# Designing an antibody Fv against a TfoX/Sxy family protein

The target is a TfoX/Sxy family protein from Spartinivicinus.

Target sequence: MTATSITSTNEFIQTVQQLLKPLGDIGGKQIFGGYGLQIAAKQFAIIRGTTIYFRVDDITRQKYLDKGMQPFSYASTKGIVKVKQYYEAPEELIKYPTLLVKWAKEAVDIVVNKT

Starting Fv, with heavy and light chains each numbered sequentially: VH: EVQLQQSGAELVKAGASVKLSCPASGLTVKDNPIHWVKQRPEQGLEWIGRILPEYGLIKFDPKFQGKATITADTSSNTAYLQLSSLTSEDTAVYYCARDDFLGMDYWGQGTTLTVSS VL: DIQMTQSSSSFSVSLGDRVTITCKATEDIYPFLAWYQQKPGSAPRLLISGVSKLQTGVPSRFSGSGSGKDYTLSITSLQTEDVATYYCQQLYSSVFTFGGGTKLEIK

The predicted pose of the binder on its target:
């Protein structure tokens, strides 16, 4: 990792993992289109570049939409594919760890309680 | 220039329904959240609800559930507020406003609704 | 739902005063708070978004601050045109509640 980019994807992943330690052991692995954050082997977020996408359900998605947030998406031969289960977290949350943890906990609760 | 040019004053009998309009120019209703706000005489602002026309998603304050209906017509670039079973409690000024996702930065001039017995 | 409380419904003020209006939320809403000014007979006007970001055309004597549940709108050196009612609003949840308003009156 170069010392010239404090916003590089690897530095960002490490920063987010550190900020989210109050939730427990935050794991992760490379996935298609990004880096998947995991807790208890369940993916609750995707990181791409310096953007976090949190797992949502029909209830929690509402506040993301109200803030103009977009779903995780990727290009395919058939056009843009939108993954409605993951929405971009507002950029402001990175600066305010207590609120970031609150939104991340909602995502964790969705994937942990989905049995 | 963005404008929300609300319909004119309404005088309606108790028990009836009314549909207030919020035609927009300088913005596309489909792409913008539209909110409705009630203000009774000498009272504060009450948020009624909003529509996200792109998604067809509508949310209300619980106290307006069953009273208010919010719609948007993208072909006429107009948002609507319908109020049912009108009572004297519904006498108020009703505003529509565009939300830029951080605040309601453009407001209509308001429509005065008077409910008569 | 998140309730917004403005503890003072009115202030008697004099020109040139420093005026501080407070707003308290029942939950942490940072930074999703806006302030509005409303003069009699007119629609509200957005003054501040994101707690502290002044809208275009808003005089620099207005400022916003706060975090967590507690927020403040300040006016340094009150002018005649600042006599109005001021509302806070949370935009954290999908039920966009307003505070009860604080009216400034010249004494």
């Amino acid at each position: 990792m170069t010392a010239t980019s404090i916003t590089s994807t690897n530095e960002f992943i490490q920063t987010v993992q550190q900020l989210l330690k109050p939730l427990g052991d935050i794991g992760g692995k490379q996935i298609f289109g990004g880096y998947g954050l995991q807790i208890a082997a369940k993916q609750f977020a995707i990181i791409r570049g310096t953007t976090i996408y949190f797992r949502v359900d029909d209830i929690t998605r509402q506040k993301y939409l109200d803030k103009g947030m977009q779903p995780f998406s990727y290009a395919s031969t058939k056009g843009i594919v939108k993954v409605k289960q993951y929405y971009e977290a507002p950029e402001e949350l990175i600066k305010y760890p207590t609120l970031l943890v609150k939104w991340a906990k909602e995502a964790v609760d969705i994937v942990v309680n989905k049995t | 220039e963005v404008q929300l040019q609300q319909s004119g004053a309404e005088l309606v009998k108790a028990g009836a329904s009314v549909k207030l309009s919020c035609p927009a120019s300088g913005l596309t209703v489909k792409d913008n959240p539209i909110h409705w706000v009630k203000q009774r005489p000498e009272q504060g602002l009450e948020w009624i609800g909003r529509i996200l026309p792109e998604y067809g998603l509508i949310k209300f304050d619980p106290k307006f559930q069953g009273k208010a209906t919010i719609t948007a017509d993208t072909s006429s670039n107009t948002a609507y507020l319908q109020l049912s079973s009108l009572t004297s409690e519904d006498t108020a000024v009703y505003y529509c406003a565009r939300d830029d996702f951080l605040g309601m930065d453009y407001w209509g001039q308001g429509t005065t609704l008077t409910v008569s017995s | 739902d998140i309730q917004m409380t403005q503890s003072s419904s009115s202030f008697s003020v004099s020109l040139g005063d420093r005026v501080t209006i407070t707003c308290k939320a029942t939950e942490d809403i940072y930074p999703f708070l806006a302030w509005y000014q409303q003069k009699p007979g007119s629609a509200p006007r957005l003054l501040i978004s994101g707690v502290s970001k002044l809208q275009t055309g808003v005089p620099s004597r207005f400022s916003g601050s706060g975090s967590g549940k507690d927020y403040t709108l300040s006016i340094t050196s009150l002018q005649t045109e600042d006599v109005a009612t001021y509302y806070c609003q949370q935009l954290y949840s999908s039920v966009f509640t307003f505070g009860g308003g604080t009216k400034l009156e010249i004494k």

All structures and binding effects here are computed predictions, and none has been measured.

## Around target Leu65 and Asp66

Problem: Light Ser94 hydrogen-bonds to target Asp66. Is the light Ser94→Phe variant predicted to bind more strongly than its parent, the starting design?

Solution: No, it appears to bind far more weakly, and no reliable pose emerges. The ring cannot replace serine's hydrogen bond and is probably too bulky here.

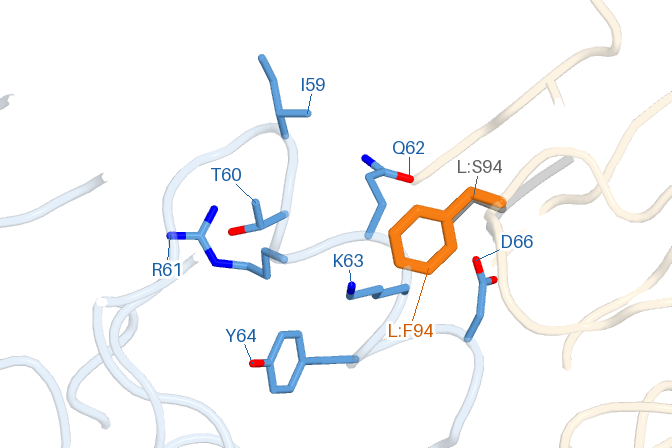
Light Ser94→Phe is laid onto the parent's pose, with the old side chain gray, the new one orange, and target residues, including Gln62 and Asp66, blue. Here and below, any dashes link polar atoms that lie close in one sampled model; the description keeps to bonds found in a majority of the models.

Problem: Heavy Tyr55 rests against target Leu65, and light Pro31 against target Glu92. Does heavy Tyr55→Phe/light Pro31→Arg make this a weaker binder in the prediction?

Solution: Yes, a much weaker predicted binder, with no settled placement. Either losing the hydroxyl or exchanging a rigid proline for a long cation could be responsible.

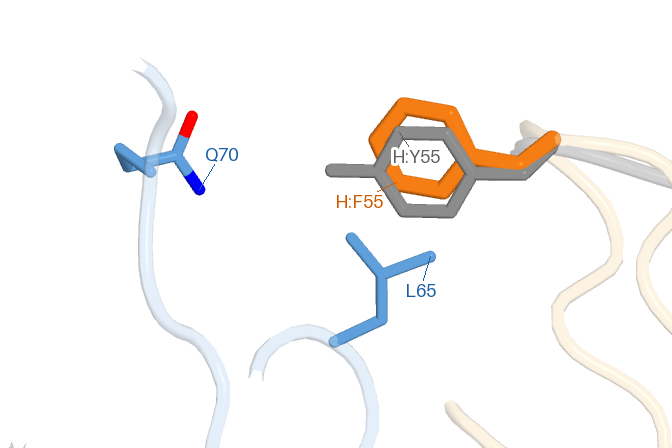
Heavy Tyr55→Phe is overlaid on the parent's pose beside target Leu65 and Gln70.

Problem: Heavy Pro33 has no consistent contact with the target. Which direction does predicted affinity move with heavy Pro33→Ser?

Solution: Sharply downward, and the pose becomes uncertain. Contacts do not explain this, though proline may hold CDR-H1 in a useful shape.

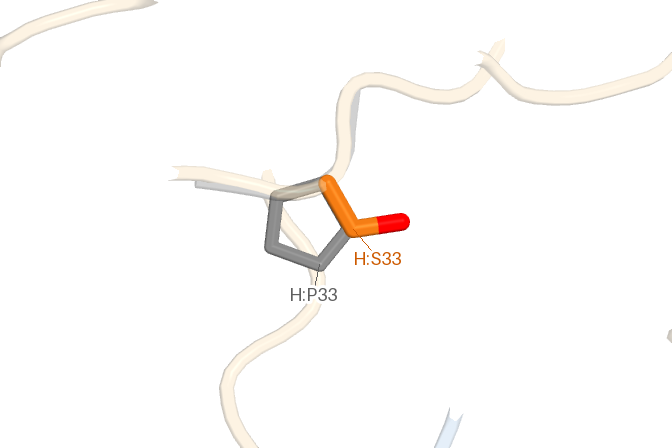
Heavy Pro33→Ser is shown on the parent's pose, with no target residue near enough to draw.

## The target's Leu99 patch and Leu65–Gly68 stretch

Problem: Heavy Leu52 touches target Leu65, and light Tyr30 touches target Tyr96. Light Tyr92 lies against target Leu99 and Trp103, hydrogen-bonding to the latter and, through its backbone, to target Lys67. Predict the consequence of heavy Leu52→Ile/light Tyr30→Asp/light Tyr92→Asp for target engagement.

Solution: Probably far weaker engagement, with no dependable model of the complex. Two carboxylates may be poorly tolerated beside this largely hydrophobic patch, although no mutation is tested alone.

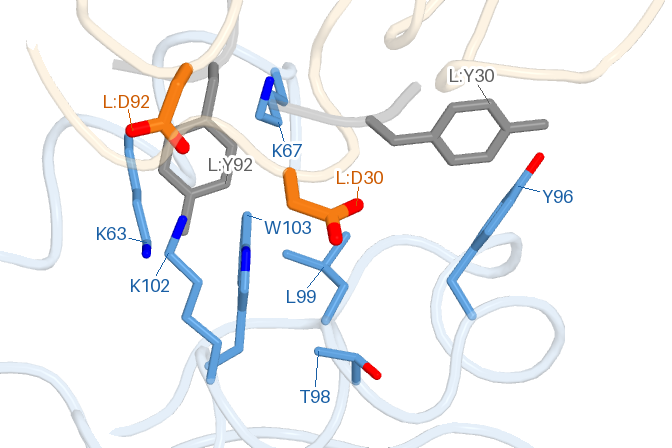
Light Tyr92→Asp/Tyr30→Asp appears with target Lys67, Tyr96, Leu99 and Trp103.

Problem: Heavy Phe101 covers target Asp66, Lys67 and Gly68, while light Pro31 and Phe96 meet target Glu92 and Asp66, respectively. Is the heavy Phe101→Asn/light Pro31→Tyr/light Phe96→Arg variant predicted to bind more strongly?

Solution: No, it appears to bind much more weakly, and its position is unresolved. Removing two contacting rings and a proline may cost both packing and loop shape. The starting design is still the parent.

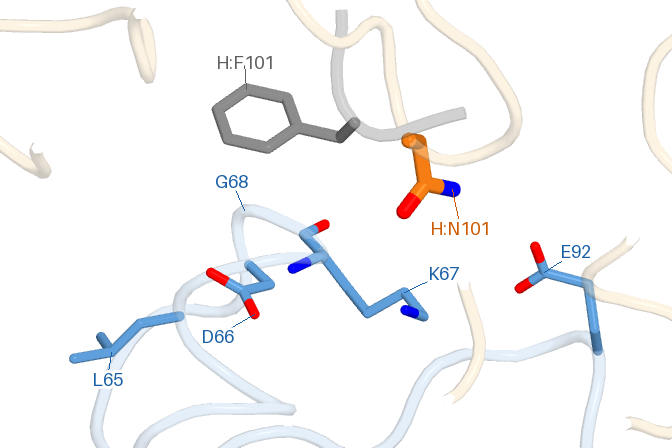
Heavy Phe101→Asn is drawn near target Asp66, Lys67 and Gly68.

Problem: Heavy Leu52 again meets target Leu65, while light Tyr30 and Tyr92 together cover target Tyr96, Leu99 and Trp103. Would heavy Leu52→Val/light Tyr30→Gly/light Tyr92→Gln be expected to weaken binding?

Solution: Predicted binding is not weaker but far stronger, and this variant becomes the parent. Light Gln92 keeps the backbone bond to target Lys67 and the contact with Leu99. Light Gly30 only grazes target Tyr96 and Leu99, as heavy Val52 does target Asp66.

New packing joins heavy Leu57 to target Leu65, light Asp28 to target Leu99, and light Pro31 to target Tyr96. Smaller, uncharged side chains may let these neighbours settle closer, but the credit belongs to the set.

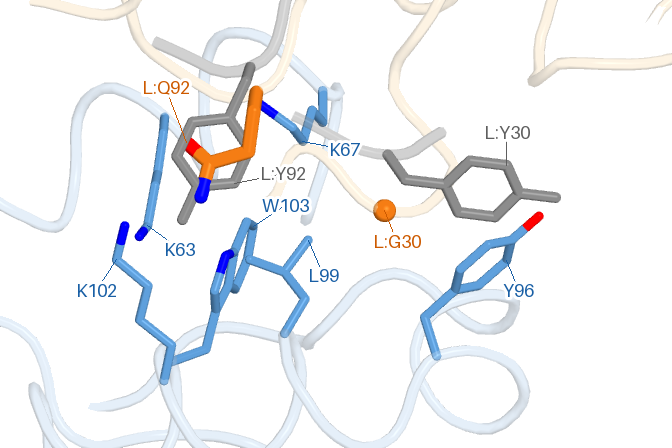
Light Tyr92→Gln/Tyr30→Gly appears with target Lys67, Tyr96, Leu99 and Trp103.

## The heavy-chain loops

Problem: Heavy Leu57 now leans on target Leu65, and heavy Phe101 spans target Asp66 to Gly68. Which way does predicted affinity move with heavy Leu57→Phe/Phe101→Val?

Solution: Steeply downward, leaving no trustworthy pose. The new ring may crowd target Leu65, or valine may be too short to replace the old ring.

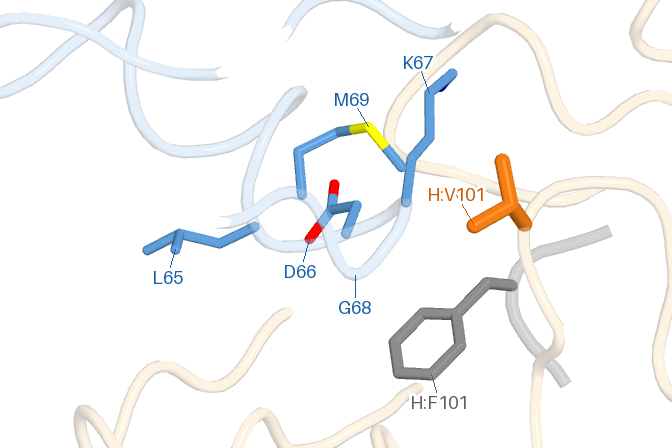
Heavy Phe101→Val is shown beside the target stretch from Leu65 to Met69.

Problem: Heavy Val52 just brushes target Asp66. Predict the consequence of heavy Val52→Lys for target engagement.

Solution: Probably much weaker engagement, with no clear binding arrangement. Despite the nearby acid, a long, charged side chain seems ill suited to a site beside hydrophobic target Leu65.

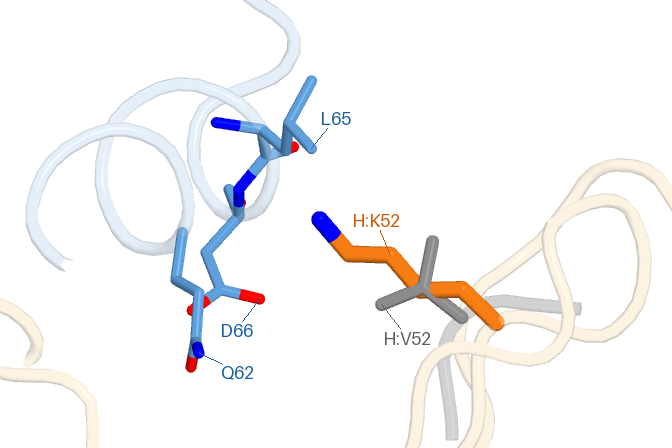
Heavy Val52→Lys is laid onto the parent's pose near target Gln62, Leu65 and Asp66.

Problem: Heavy Leu57 contacts target Leu65, and light Leu91 makes a backbone hydrogen bond to target Lys67. Is the heavy Leu57→Ile/light Leu91→Asn variant predicted to bind more strongly?

Solution: Yes, it appears to bind more strongly, and both mutations are carried forward. Heavy Ile57 reaches target Gln62 as well as Leu65, and light Asn91 retains the backbone bond. Target Asp66 loses its contact with heavy Phe101 and its hydrogen bond to light Ser94. Isoleucine's branching may fit better, but its effect cannot be separated from asparagine's.

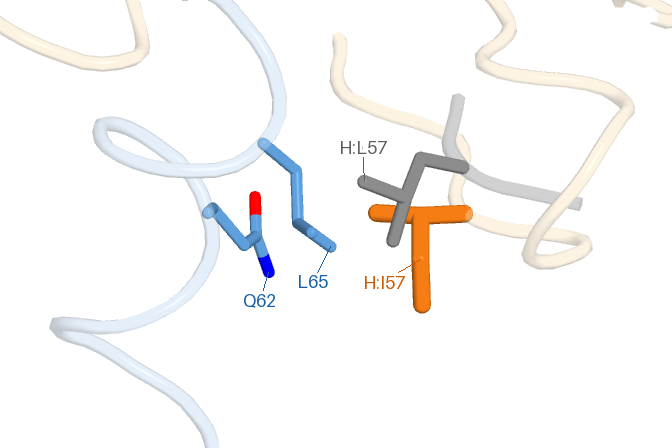
Heavy Leu57→Ile is drawn with target Gln62 and Leu65.

Problem: Heavy Phe101 now sits against target Lys67 and Gly68. Does heavy Phe101→Lys make this a weaker binder in the model?

Solution: Not weaker; it is predicted to be stronger, in fact, and becomes the parent. Heavy Lys101 lies along target Met69 and Glu88, forming a salt bridge to that glutamate and a backbone-to-backbone hydrogen bond with target Gly68. Its reach and positive charge probably suit this site.

The pose also shifts. Heavy Asp31 gains a backbone hydrogen bond to target Gln70 and a salt bridge to target Lys82, and heavy Arg50 packs against target Asp66. Lost are the contacts of heavy Ile57, light Glu27 and light Phe32 with target Gln62, Lys102 and Trp103, respectively.

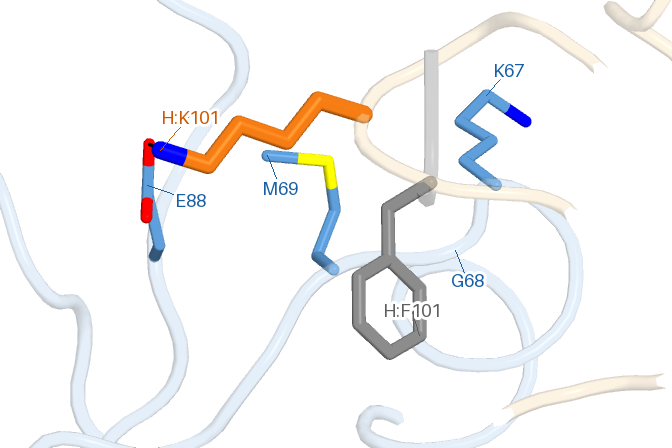
Heavy Phe101→Lys is shown near target Gly68, Met69 and Glu88, with the earlier binder laid onto the new pose.

## Around target Lys67, Glu88 and Pro90

Problem: Heavy Leu102 touches target Lys67 and Pro90, bonding backbone to backbone with the former. Light Ser49 and Ser94 skim target Glu92 and Asp66, respectively. Which direction does predicted affinity move with heavy Leu102→Ile/light Ser49→Asn/light Ser94→Asp?

Solution: Far downward. Heavy Ile102 and light Asn49 make no lasting contact, while light Asp94 meets target Gln62. The pose moves, adding some contacts but breaking those of heavy Asp31. Losing the leucine's grip is a plausible cause, though it is not isolated.

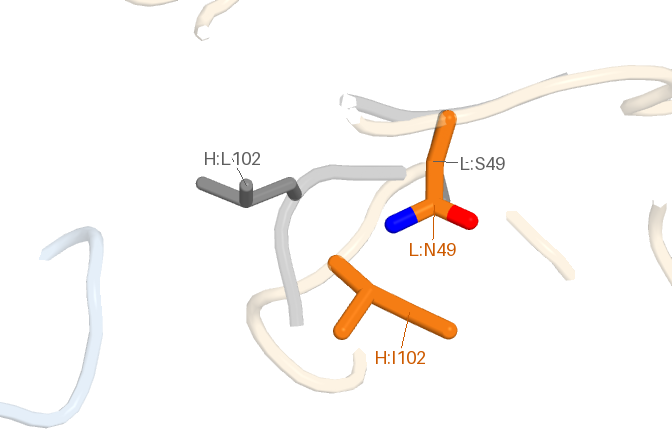
Heavy Leu102→Ile/light Ser49→Asn is shown with the earlier binder laid onto the new pose and no target residue within drawing distance.

Problem: Light Phe32 rests on target Lys67 and Leu99, and light Ser94 scarcely reaches target Asp66. Predict the consequence of light Phe32→Tyr/Ser94→Asn for target engagement.

Solution: Probably far weaker engagement. Light Tyr32 adds packing with target Pro90 and a hydrogen bond to target Glu92, and light Asn94 bonds to target Gln62. However, the binder shifts, losing the heavy Asp31 contacts and heavy Arg50's packing against target Asp66. These losses may outweigh the local gains.

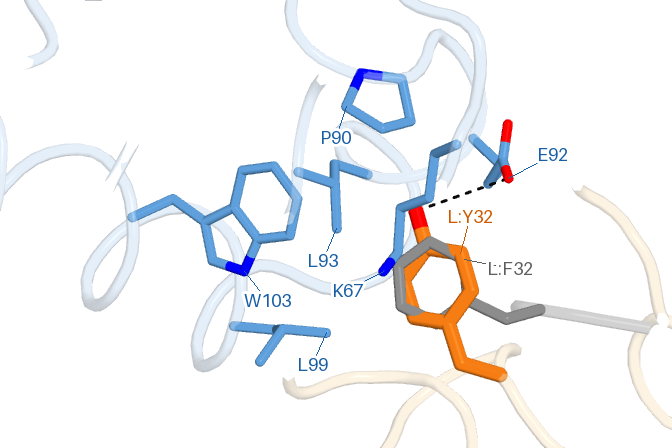
Light Phe32→Tyr appears among target Lys67, Pro90, Glu92 and Leu99.

Problem: Heavy Glu54 forms salt bridges with target Lys82 and Lys84, as light Lys53 does with target Glu91. Light Phe32 contacts target Lys67 and Leu99. Is the heavy Glu54→Ser/light Phe32→Trp/light Lys53→Thr variant predicted to bind more strongly?

Solution: No, it appears to bind far more weakly. Light Trp32 additionally reaches target Pro90, Leu93 and Trp103, but heavy Ser54 and light Thr53 hold no steady contact, and heavy Asp31 disengages as the pose shifts. The extra packing probably cannot repay the lost charge pairs.

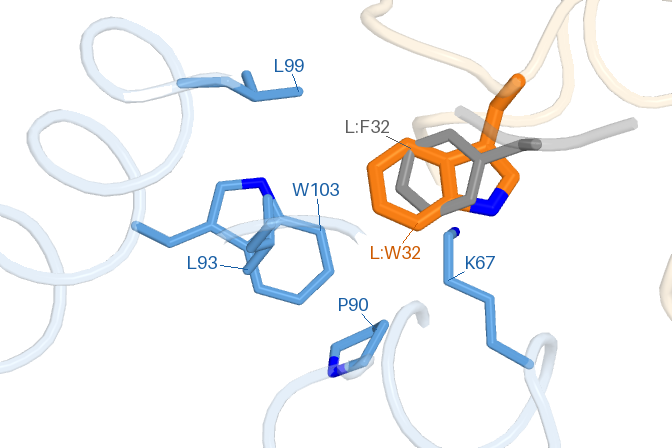
Light Phe32→Trp appears among target Lys67, Pro90, Leu93, Leu99 and Trp103.

Problem: Heavy Lys101 contacts target Gly68 and Met69 and pairs with target Glu88. Is heavy Lys101→Glu expected to make this a weaker binder?

Solution: Yes, a far weaker one by prediction, without a convincing pose. Repulsion from target Glu88 is the likely reason, supporting the value of a positive charge here.

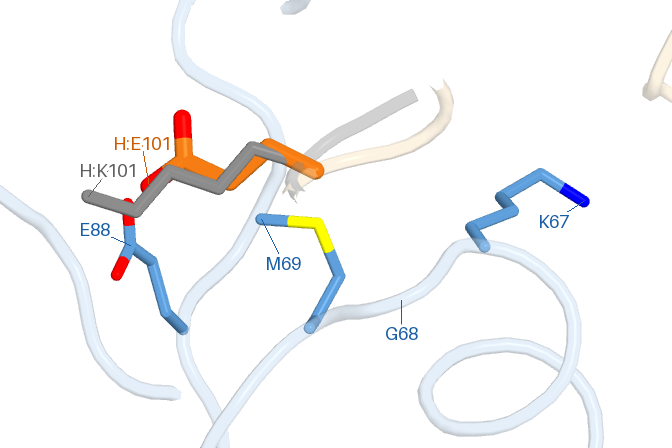
Heavy Lys101→Glu is overlaid on the parent's pose near target Gly68, Met69 and Glu88.

Problem: Light Pro31 nestles against target Glu92, Tyr96 and Leu99. Which way does predicted affinity move with light Pro31→Tyr?

Solution: Strongly downward, so the parent stays. Light Tyr31 still touches target Glu92 and Tyr96 but misses Leu99, while heavy Ile57 regains target Gln62. These small changes hardly explain the drop; proline's compact shape and rigidity may matter more.

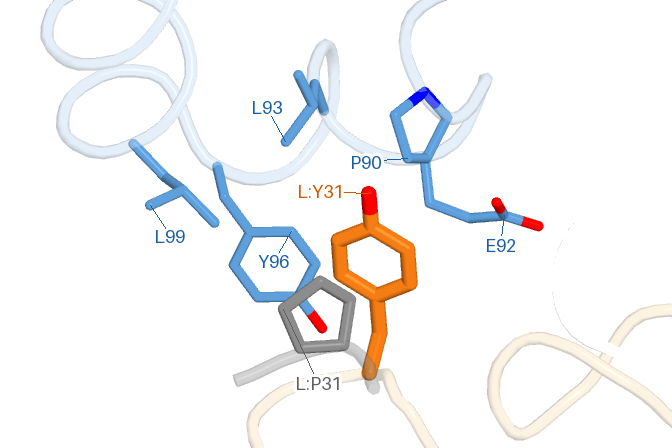
Light Pro31→Tyr is drawn with target Glu92, Tyr96 and Leu99.

## The whole interface

The best design carries heavy Leu52→Val/Leu57→Ile/Phe101→Lys and light Tyr30→Gly/Leu91→Asn/Tyr92→Gln. It is predicted to bind far better than the starting design, with a confidently modelled interface.

Final sequence: VH: EVQLQQSGAELVKAGASVKLSCPASGLTVKDNPIHWVKQRPEQGLEWIGRIVPEYGIIKFDPKFQGKATITADTSSNTAYLQLSSLTSEDTAVYYCARDDKLGMDYWGQGTTLTVSS VL: DIQMTQSSSSFSVSLGDRVTITCKATEDIGPFLAWYQQKPGSAPRLLISGVSKLQTGVPSRFSGSGSGKDYTLSITSLQTEDVATYYCQQNQSSVFTFGGGTKLEIK

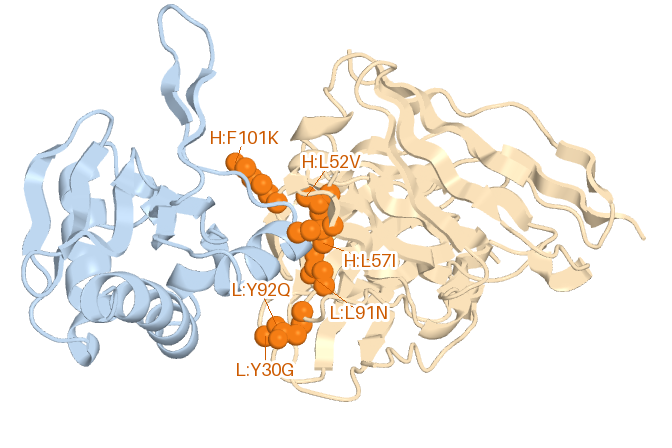
The final complex shows the target in pale blue, the binder in pale orange, and side chains that differ from the start as orange spheres.

The predictions favor matched charges. Heavy Lys101 pairs with target Glu88, heavy Arg50 with target Asp66, and light Lys53 with target Glu91. Acidic heavy Asp31 and Glu54 face target Lys82, with the glutamate also reaching target Lys84. Target Lys67 is held by backbone hydrogen bonds from heavy Leu102 and light Asn91 and Gln92.

They also favor uncharged packing: heavy Val52 and Tyr55 against target Leu65, heavy Leu102 against target Pro90, and light Pro31 and Phe32 against target Leu99, with a small residue at light position 30.

Single mutations argue against an acid at heavy 101, lysine at heavy 52, a bulky ring at light 31 or 94, and serine in place of heavy Pro33. Combined mutations suggest, less firmly, avoiding acids at light 30 and 92, larger rings at light 32, and local gains that come at the expense of the heavy chain's salt bridges.